The target was a BlaI/MecI/CopY family transcriptional regulator from unclassified Lachnospiraceae, possibly a single domain of it.

Target sequence: MEHEKLFEGEYRFMQVIWENAPVNSGRLVELCDKAFGWKKSTTYTMIKKMTEKGYIENNNATISVLIGRDQAEKEATVDFVDKTFGGSFFDMFAAFYGGKKISEEEALELKKLIDEYKEK

Starting nanobody, numbered sequentially along the chain: QVQLVESGGGLVQAGGSLRLSCVVSGSIPIIYAAGWYRQAPGKQRELVAAIVGPSGTNYVDSVKGRFTISKDNAKKTVYLQMNSLKPEDTADYFCNLYVDSGGIRQVWGQGTQVTVSS

This is the structural model for those sequences.
Amino acid sequence: MEHEKLFEGEYRFMQVIWENAPVNSGRLVELCDKAFGWKKSTTYTMIKKMTEKGYIENNNATISVLIGRDQAEKEATVDFVDKTFGGSFFDMFAAFYGGKKISEEEALELKKLIDEYKEK
Amino acid sequence: QVQLVESGGGLVQAGGSLRLSCVVSGSIPIIYAAGWYRQAPGKQRELVAAIVGPSGTNYVDSVKGRFTISKDNAKKTVYLQMNSLKPEDTADYFCNLYVDSGGIRQVWGQGTQVTVSS
């Protein structure tokens, strides 16, 4: 299932929802005011936006999660690797190793990770 | 400002356990990737464990089965659970993170000392 990526502000908003859902939209307005200083209208605009993007559902002012934190984080991580390392998870892990050789066992685990995140 | 504080180090007997924490202060929404490194006196800093995304982990062979890296983006914290500690694990332990704080940034901590006695 593919859905539109979260921008930074949208991710911050979703963190509040993931921590509190299911949550009443009025309560969410209070939480976002405390966390970000958002006006009520801003919070409702974001509720509408995240609903349209398929991340949440708003039923009678009750907000519930459609896309969980782990899935959204996985997608954000793929985008980060794309932007920073040209889509290469190997290049990203090599940066952690500081140019050291990766053992045969480490290479196998990296291959499993890559298969889990993205197939080509 | 984004700052990084390691904690949980100390003196422990061989066979014991420690849990290291790396807490990111400041206003950040996500830790993309993190690594724990260690440096013993007179040696080069070496990677110990890395985590990418919610659960993609990798370990150097010498710590496999004994150490576990994890992270919690809600708490802005990266952990290293260290079990079955050996004197050879004695080192300064450092956390390195990729975070989004007005752009993607790599951040290092000051380190925490782990000493494993026989």
């Amino acid at each position: 299932m593919e859905h539109e990526k979260l921008f930074e502000g949208e991710y911050r908003f979703m963190q509040v929802i993931w921590e509190n859902a299911p949550v009443n939209s009025g309560r969410l307005v209070e939480l976002c005011d405390k966390a970000f200083g958002w006006k009520k209208s801003t919070t409702y605009t974001m509720i509408k936006k995240m609903t349209e993007k398929g991340y949440i559902e708003n039923n009678n002012a009750t907000i519930s999660v459609l896309i969980g934190r782990d899935q959204a984080e996985k997608e954000a991580t793929v985008d980060f690797v794309d932007k920073t390392f040209g889509g290469s998870f190997f290049d990203m892990f090599a940066a952690f190793y500081g140019g050291k050789k990766i053992s045969e066992e480490e290479a196998l685990e990296l291959k499993k990770l890559i298969d889990e995140y993205k197939e080509k | 400002q984004v700052q990084l504080v390691e904690s949980g180090g100390g003196l422990v007997q061989a066979g014991g356990s420690l849990r290291l924490s790396c807490v990111v202060s400041g206003s950040i929404p996500i830790i993309y990737a993190a690594g724990w490194y260690r440096q013993a006196p007179g040696k080069q800093r070496e990677l110990v464990a890395a985590i990418v995304g919610p659960s993609g982990t990798n370990y150097v062979d010498s710590v496999k089965g004994r150490f576990t890296i994890s992270k919690d983006n809600a708490k802005k914290t990266v952990y290293l659970q260290m079990n079955s500690l050996k004197p050879e694990d004695t080192a300064d332990y450092f956390c390195n993170l990729y975070v989004d704080s007005g752009g993607i940034r790599q951040v290092w901590g000051q380190g925490t000392q782990v000493t494993v006695s026989s």

All structures and binding effects described here were computed, and none was measured.

Val52→Thr: a far worse binder, by prediction. In CDR2, the valine had packed against the target's Met92 and Phe93 while its backbone hydrogen-bonded to Tyr117. With threonine, no reliable complex emerged. The two side chains are similar in shape, so the likely cost was putting a hydroxyl against a hydrophobic surface.

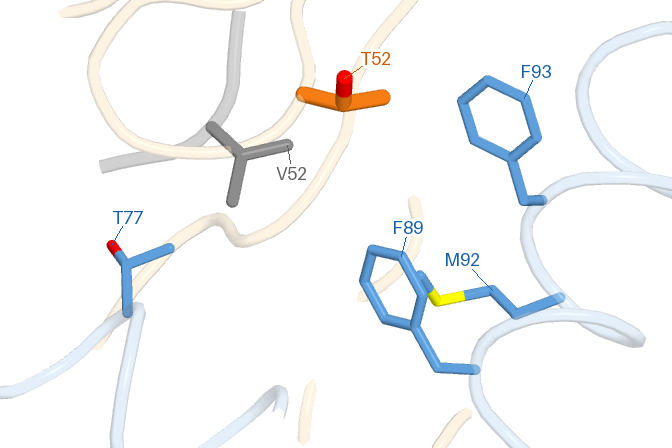
Val52→Thr near the target's Met92 and Phe93, with the old side chain gray, the new one orange and target residues blue. The close-ups each come from a single predicted structure, whose polar contacts are dashed; some don't hold up in repeat predictions, and the text doesn't count them.

The Pro29→Thr variant's predicted affinity rose above that of the running best, still the starting design. This CDR1 proline had offered a backbone hydrogen bond to the target's Gln15. Threonine instead lay against Glu8 and Tyr11, and the binder's Ser27 gained a hydrogen bond to Glu8. Removing the proline ring may have let the loop settle along this helix. The variant became the running best.

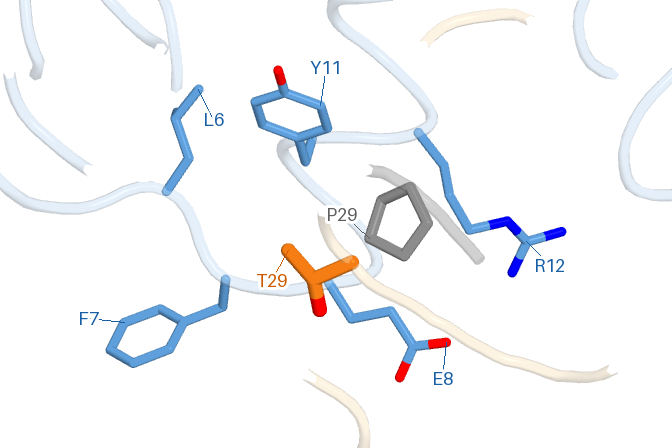
Pro29→Thr beside the target's Glu8, Tyr11 and Arg12.

Taken alone, Tyr98→Val was expected to bind much less tightly than the running best. The CDR3 tyrosine had rested against the target's Phe80, Phe85 and Phe96, and without it the binder could not be placed with confidence. Valine is hydrophobic too, but was probably too short to span this aromatic cluster.

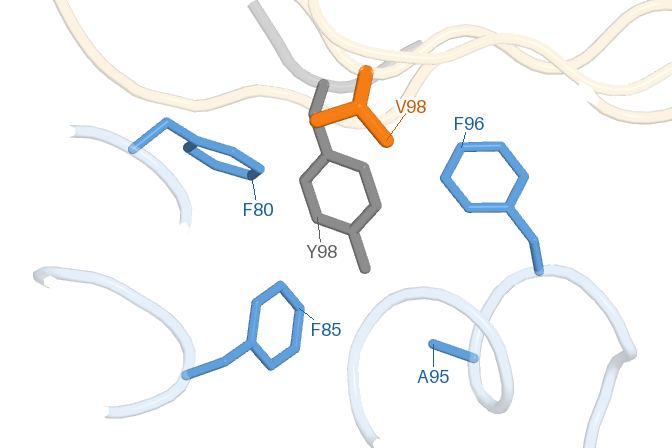
Tyr98→Val with the target's Phe80, Phe85 and Phe96.

Gly53→Lys on the binder sent computed binding sharply down. The backbone of this CDR2 glycine had hydrogen-bonded to the target's Tyr117, whereas the variant had no dependable binding mode. There may have been no room for a long side chain, or the loop may have needed a backbone conformation that favors glycine.

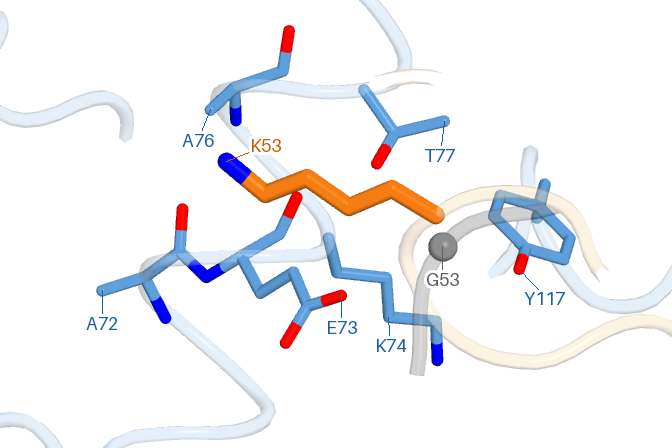
Gly53→Lys, overlaid on the earlier pose, near the target's Glu73, Thr77 and Tyr117.

Gly35→Ala: essentially no change in predicted binding. Glycine at this CDR1 position had only grazed the target's Phe96, and alanine's methyl group packed against it. The binder's Leu47 lost its own contact with that ring, however, while its Asp100 gained a salt bridge to the target's Lys5. These small changes may have offset one another, and glycine stayed.

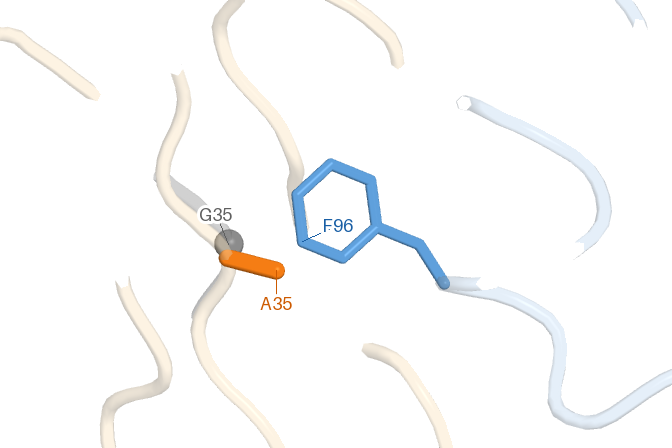
Gly35→Ala next to the target's Phe96.

The Ile104→Val variant's modelled affinity stayed about level with the running best. Both side chains at this CDR3 position contacted the target's Phe80, which suggested that isoleucine's extra carbon contributed little. The replacement was not carried forward.

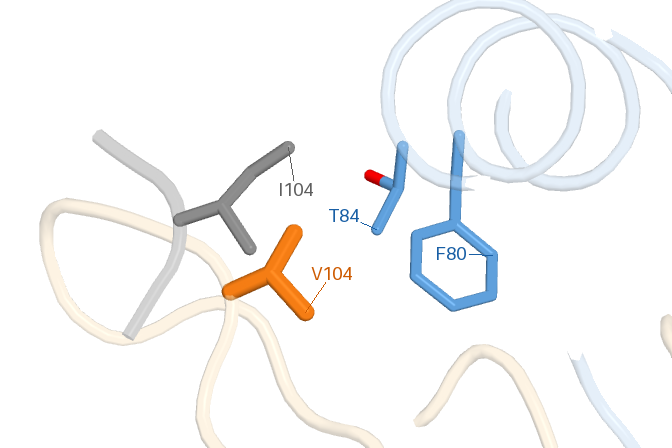
Ile104→Val near the target's Phe80 and Thr84.

Ile104→Phe was likewise expected to bind about as tightly as the running best. The ring kept the contact with the target's Phe80 and also reached Lys83, without apparent benefit. This position seemed to accept hydrophobic side chains of quite different sizes, and isoleucine was retained.

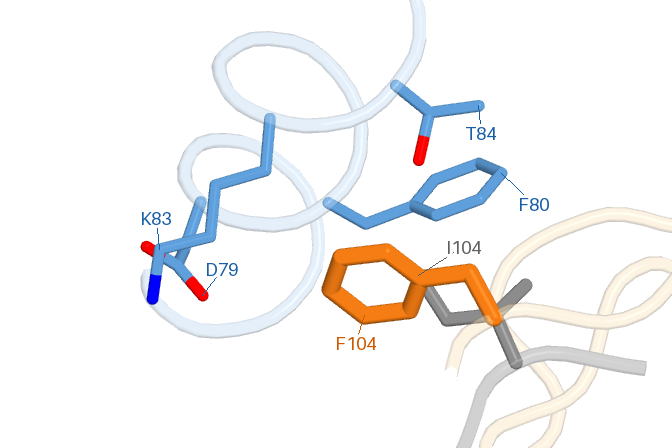
Ile104→Phe alongside the target's Phe80 and Lys83.

With Ala50→Glu on the binder, predicted binding fell far below the running best. The small CDR2 alanine had sat against the target's Phe96, and glutamate left the docking uncertain. A larger, charged group would plausibly both crowd this aromatic surface and give up water without finding a partner.

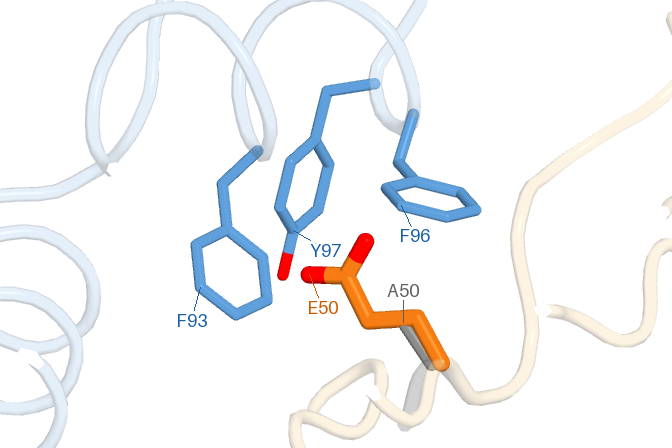
Ala50→Glu, superimposed on the earlier pose, with the target's Phe93, Phe96 and Tyr97.

Ile28→Tyr: a much worse binder in the calculations. The CDR1 isoleucine had merely brushed the target's Glu8, yet the tyrosine variant gave no convincing complex. So slight a contact did not explain the loss; perhaps isoleucine helped hold the loop's shape.

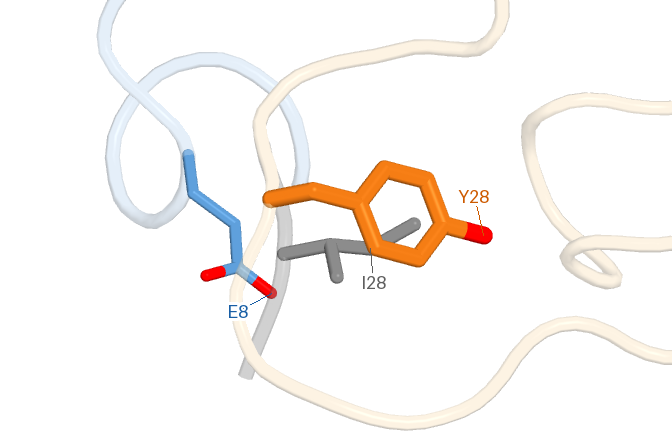
Ile28→Tyr near the target's Glu8.

The Pro54→Gln variant's predicted affinity sank well below the running best. This CDR2 proline had nestled against the target's Asp70, Glu73 and Lys74. Glutamine might seem suited to such charged neighbors, but no trustworthy pose was found. The compact ring probably supplied both a close fit and a stiffer turn.

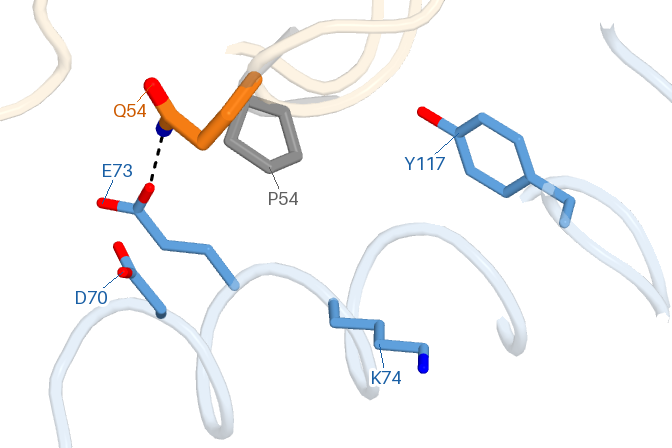
Pro54→Gln facing the target's Asp70, Glu73 and Lys74.

On its own, Ser27→Asp was expected to bind more tightly than the running best. In CDR1, serine's hydrogen bond to the target's Glu8 gave way to a salt bridge between aspartate and Arg12, a charge pairing that likely explained the gain. The binder's Thr29 also made a backbone hydrogen bond to Gln15, although its Asp100 now lay near the like-charged Glu8. Asp27 joined Thr29 in the running best.

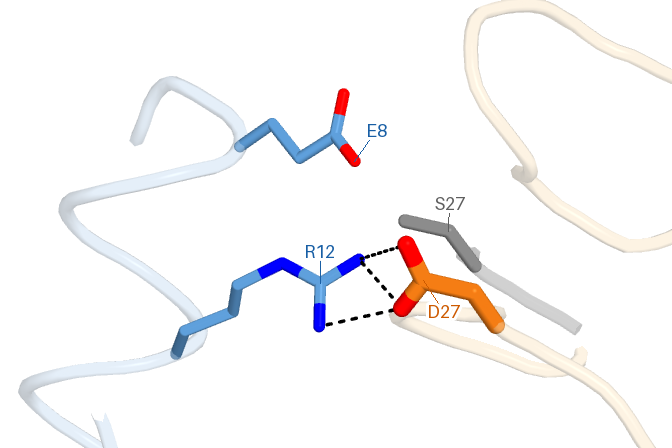
Ser27→Asp with the target's Glu8 and Arg12.

Ile30→Phe on the binder brought computed binding down. This CDR1 isoleucine had bridged the target's Tyr11 and Glu73. Phenylalanine still touched Tyr11 but exchanged Glu73 for Ala76, suggesting that a flat ring fitted the space less well than a branched chain.

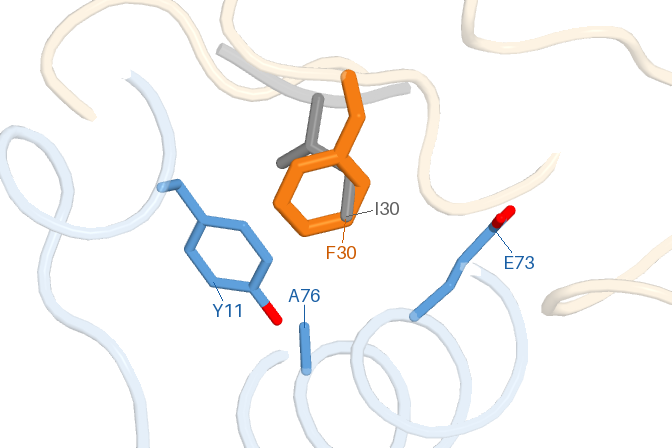
Ile30→Phe among the target's Tyr11, Glu73 and Ala76.

Gly53→Tyr: a far weaker predicted binder. As with lysine, the modelling could not settle on a complex, leaving no assurance of glycine's backbone bond to the target's Tyr117. Two chemically different side chains faring alike pointed to limited space or backbone geometry more than to charge.

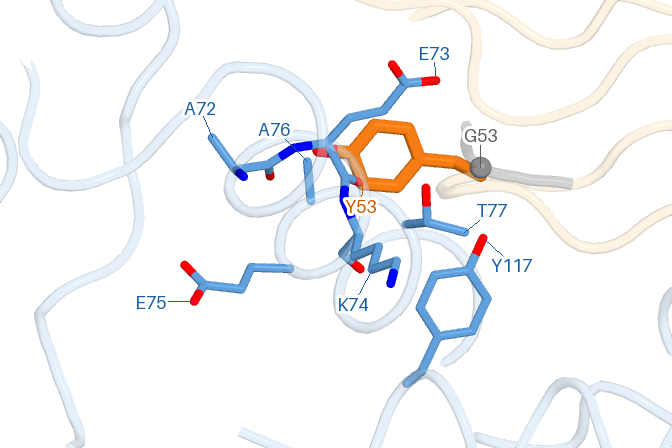
Gly53→Tyr, laid onto the earlier pose, near the target's Glu73, Thr77 and Tyr117.

The Tyr32→Ser variant's expected affinity dropped far below the running best. The CDR1 tyrosine had covered the target's Ala76 and Phe80, and the serine variant had no well-defined position on the target. Serine retained a hydroxyl but lacked the ring, which had presumably done the useful packing.

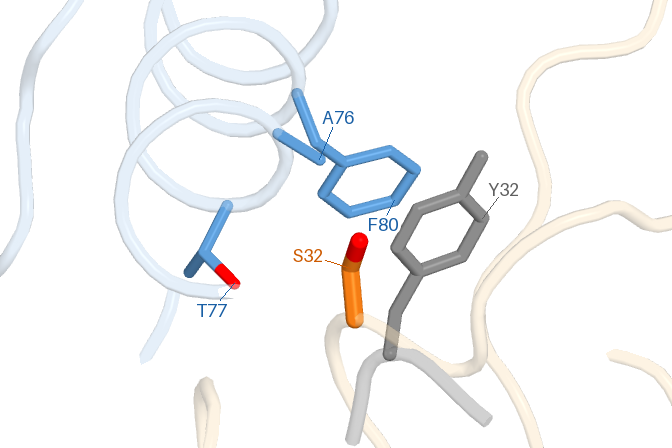
Tyr32→Ser opposite the target's Ala76 and Phe80.

By itself, Gly102→Thr was predicted to bind much more weakly than the running best. The CDR3 glycine had scarcely touched the target's Glu8. Threonine made no consistent target contact, and the binder's Ile30 lost its packing against Glu73. The effect was probably indirect, with a branched residue reshaping the loop and shifting the binder.

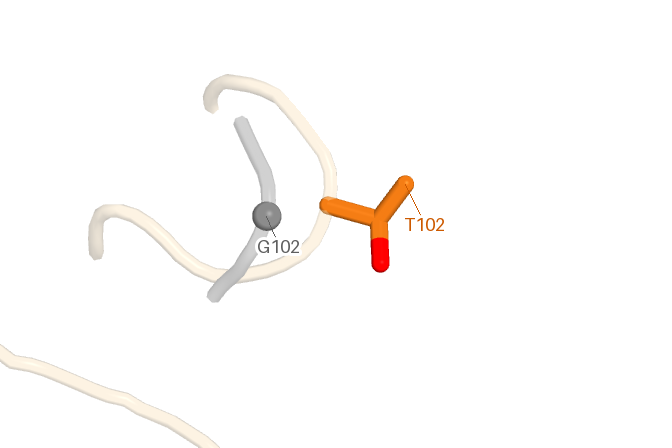
Gly102→Thr, with the old binder laid onto the new pose and no target residue close enough to draw.

Tyr98→Met on the binder pushed modelled binding steeply down. Methionine is longer and more adaptable than valine, yet it too produced no credible complex in place of tyrosine's contacts with the target's Phe80, Phe85 and Phe96. Together, the two replacements suggested that this site needed a broad aromatic side chain.

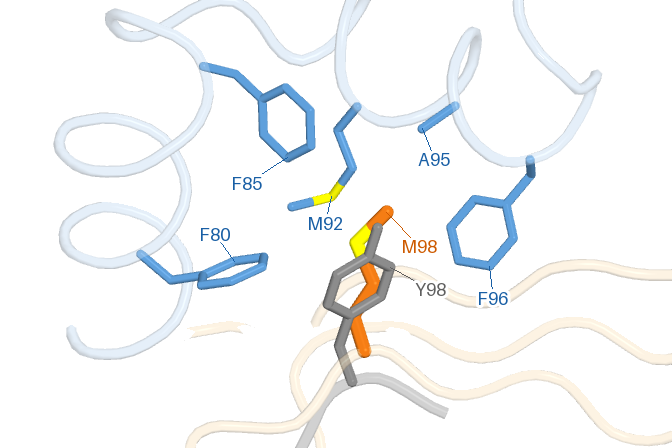
Tyr98→Met with the target's Phe80, Phe85 and Phe96.

Gly35→Met: a far better binder, by prediction. Where glycine had hardly reached the target's Phe96, methionine packed against it. Nearby, the binder's Ala33 switched from Phe96 to Phe80 and its Val52 gained contact with Phe96, while its framework Glu46 formed a salt bridge to the target's Lys100. Since alanine had also touched Phe96 without benefit, methionine's long, flexible chain probably filled a gap that a methyl group could not. The running best now carried Asp27, Thr29 and Met35.

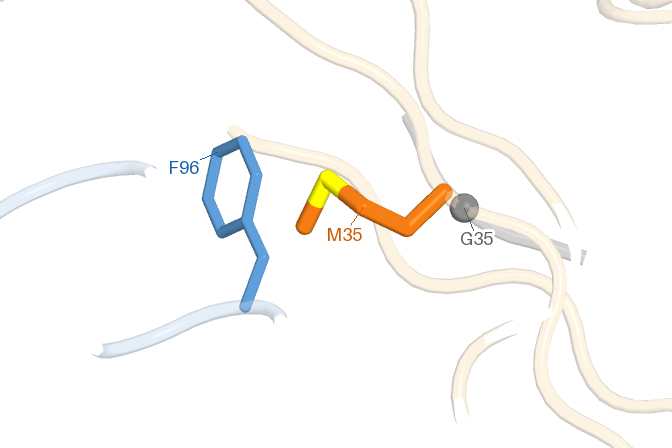
Gly35→Met next to the target's Phe96.

The Tyr32→Asn variant's computed affinity fell far short of the running best. Tyrosine's packing on the target's Ala76 and Phe80 was again replaced by an unresolved binding mode. Asparagine, like serine, is small and polar, which strengthened the inference that this patch required a large nonpolar face.

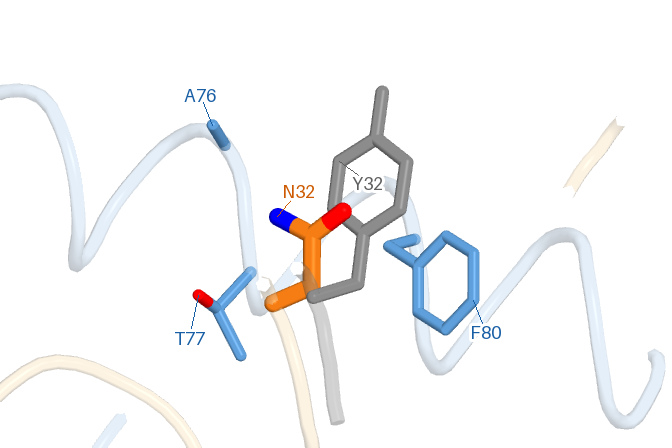
Tyr32→Asn opposite the target's Ala76 and Phe80.

Taken alone, Thr29→Ser was expected to bind about as tightly as the running best. By then, threonine hydrogen-bonded to the target's Glu8 and Arg12, packed on Glu8 and Tyr11, and bonded to Gln15 through its backbone. Serine simply rested against Glu8 and Arg12. The binder's Gly102 gained a backbone hydrogen bond to Glu8, while its Glu46 lost the salt bridge to Lys100. Threonine stayed, though its earlier advantage may have owed more to removing proline than to any particular contact.

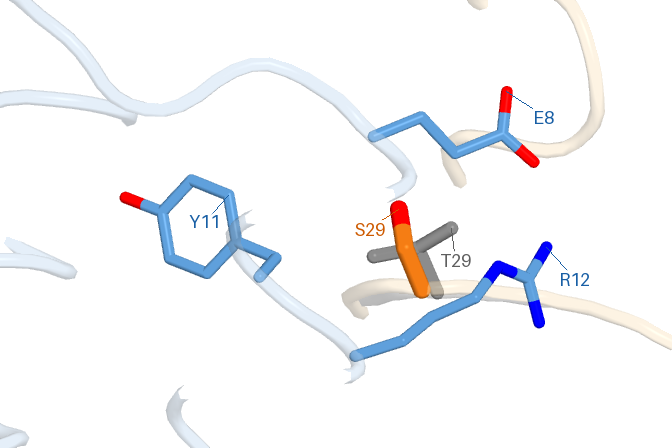
Thr29→Ser beside the target's Glu8, Tyr11 and Arg12.

The best design overall combined Ser27→Asp + Pro29→Thr + Gly35→Met, all in CDR1. It was predicted to bind far better than the starting nanobody, through a confidently modelled interface.

Final sequence: QVQLVESGGGLVQAGGSLRLSCVVSGDITIIYAAMWYRQAPGKQRELVAAIVGPSGTNYVDSVKGRFTISKDNAKKTVYLQMNSLKPEDTADYFCNLYVDSGGIRQVWGQGTQVTVSS

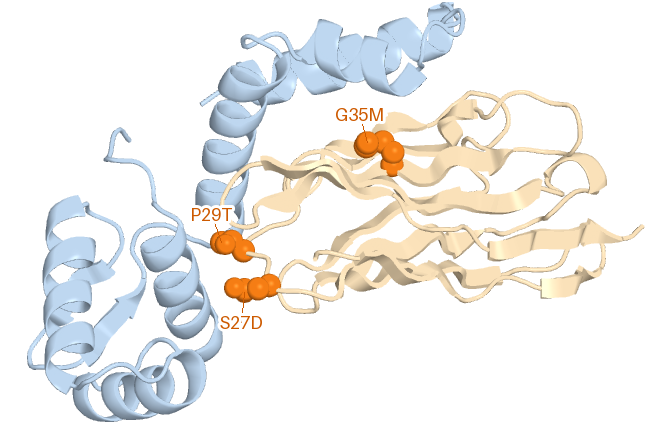
The final complex, with the target pale blue, the binder pale orange and side chains that differ from the start as orange spheres.

The predictions favored a binder that closely covered the target's hydrophobic surface around Phe80, Phe85, Met92, Phe93 and Phe96. On the nanobody, that meant aromatic rings at 32 and 98, a long nonpolar methionine at 35, alanine at 50 and valine at 52. The framework's Tyr37 and Leu47 also contacted this surface, though neither was varied. Along the target's helix bearing Glu8, Tyr11 and Arg12, the predictions favored aspartate at binder position 27 to pair with Arg12, threonine or serine at 29, and isoleucine at 30. Position 104 tolerated each hydrophobic side chain tried.

They disfavored polar or charged replacements against the hydrophobic surface, loss of either tyrosine ring at 32 or 98, and aromatic bulk at 28 or 30. They also favored keeping the binder's Gly53, Pro54 and Gly102, which probably shaped its loops. Extra size paid off only at 35, where there appeared to be space to fill against the target's Phe96.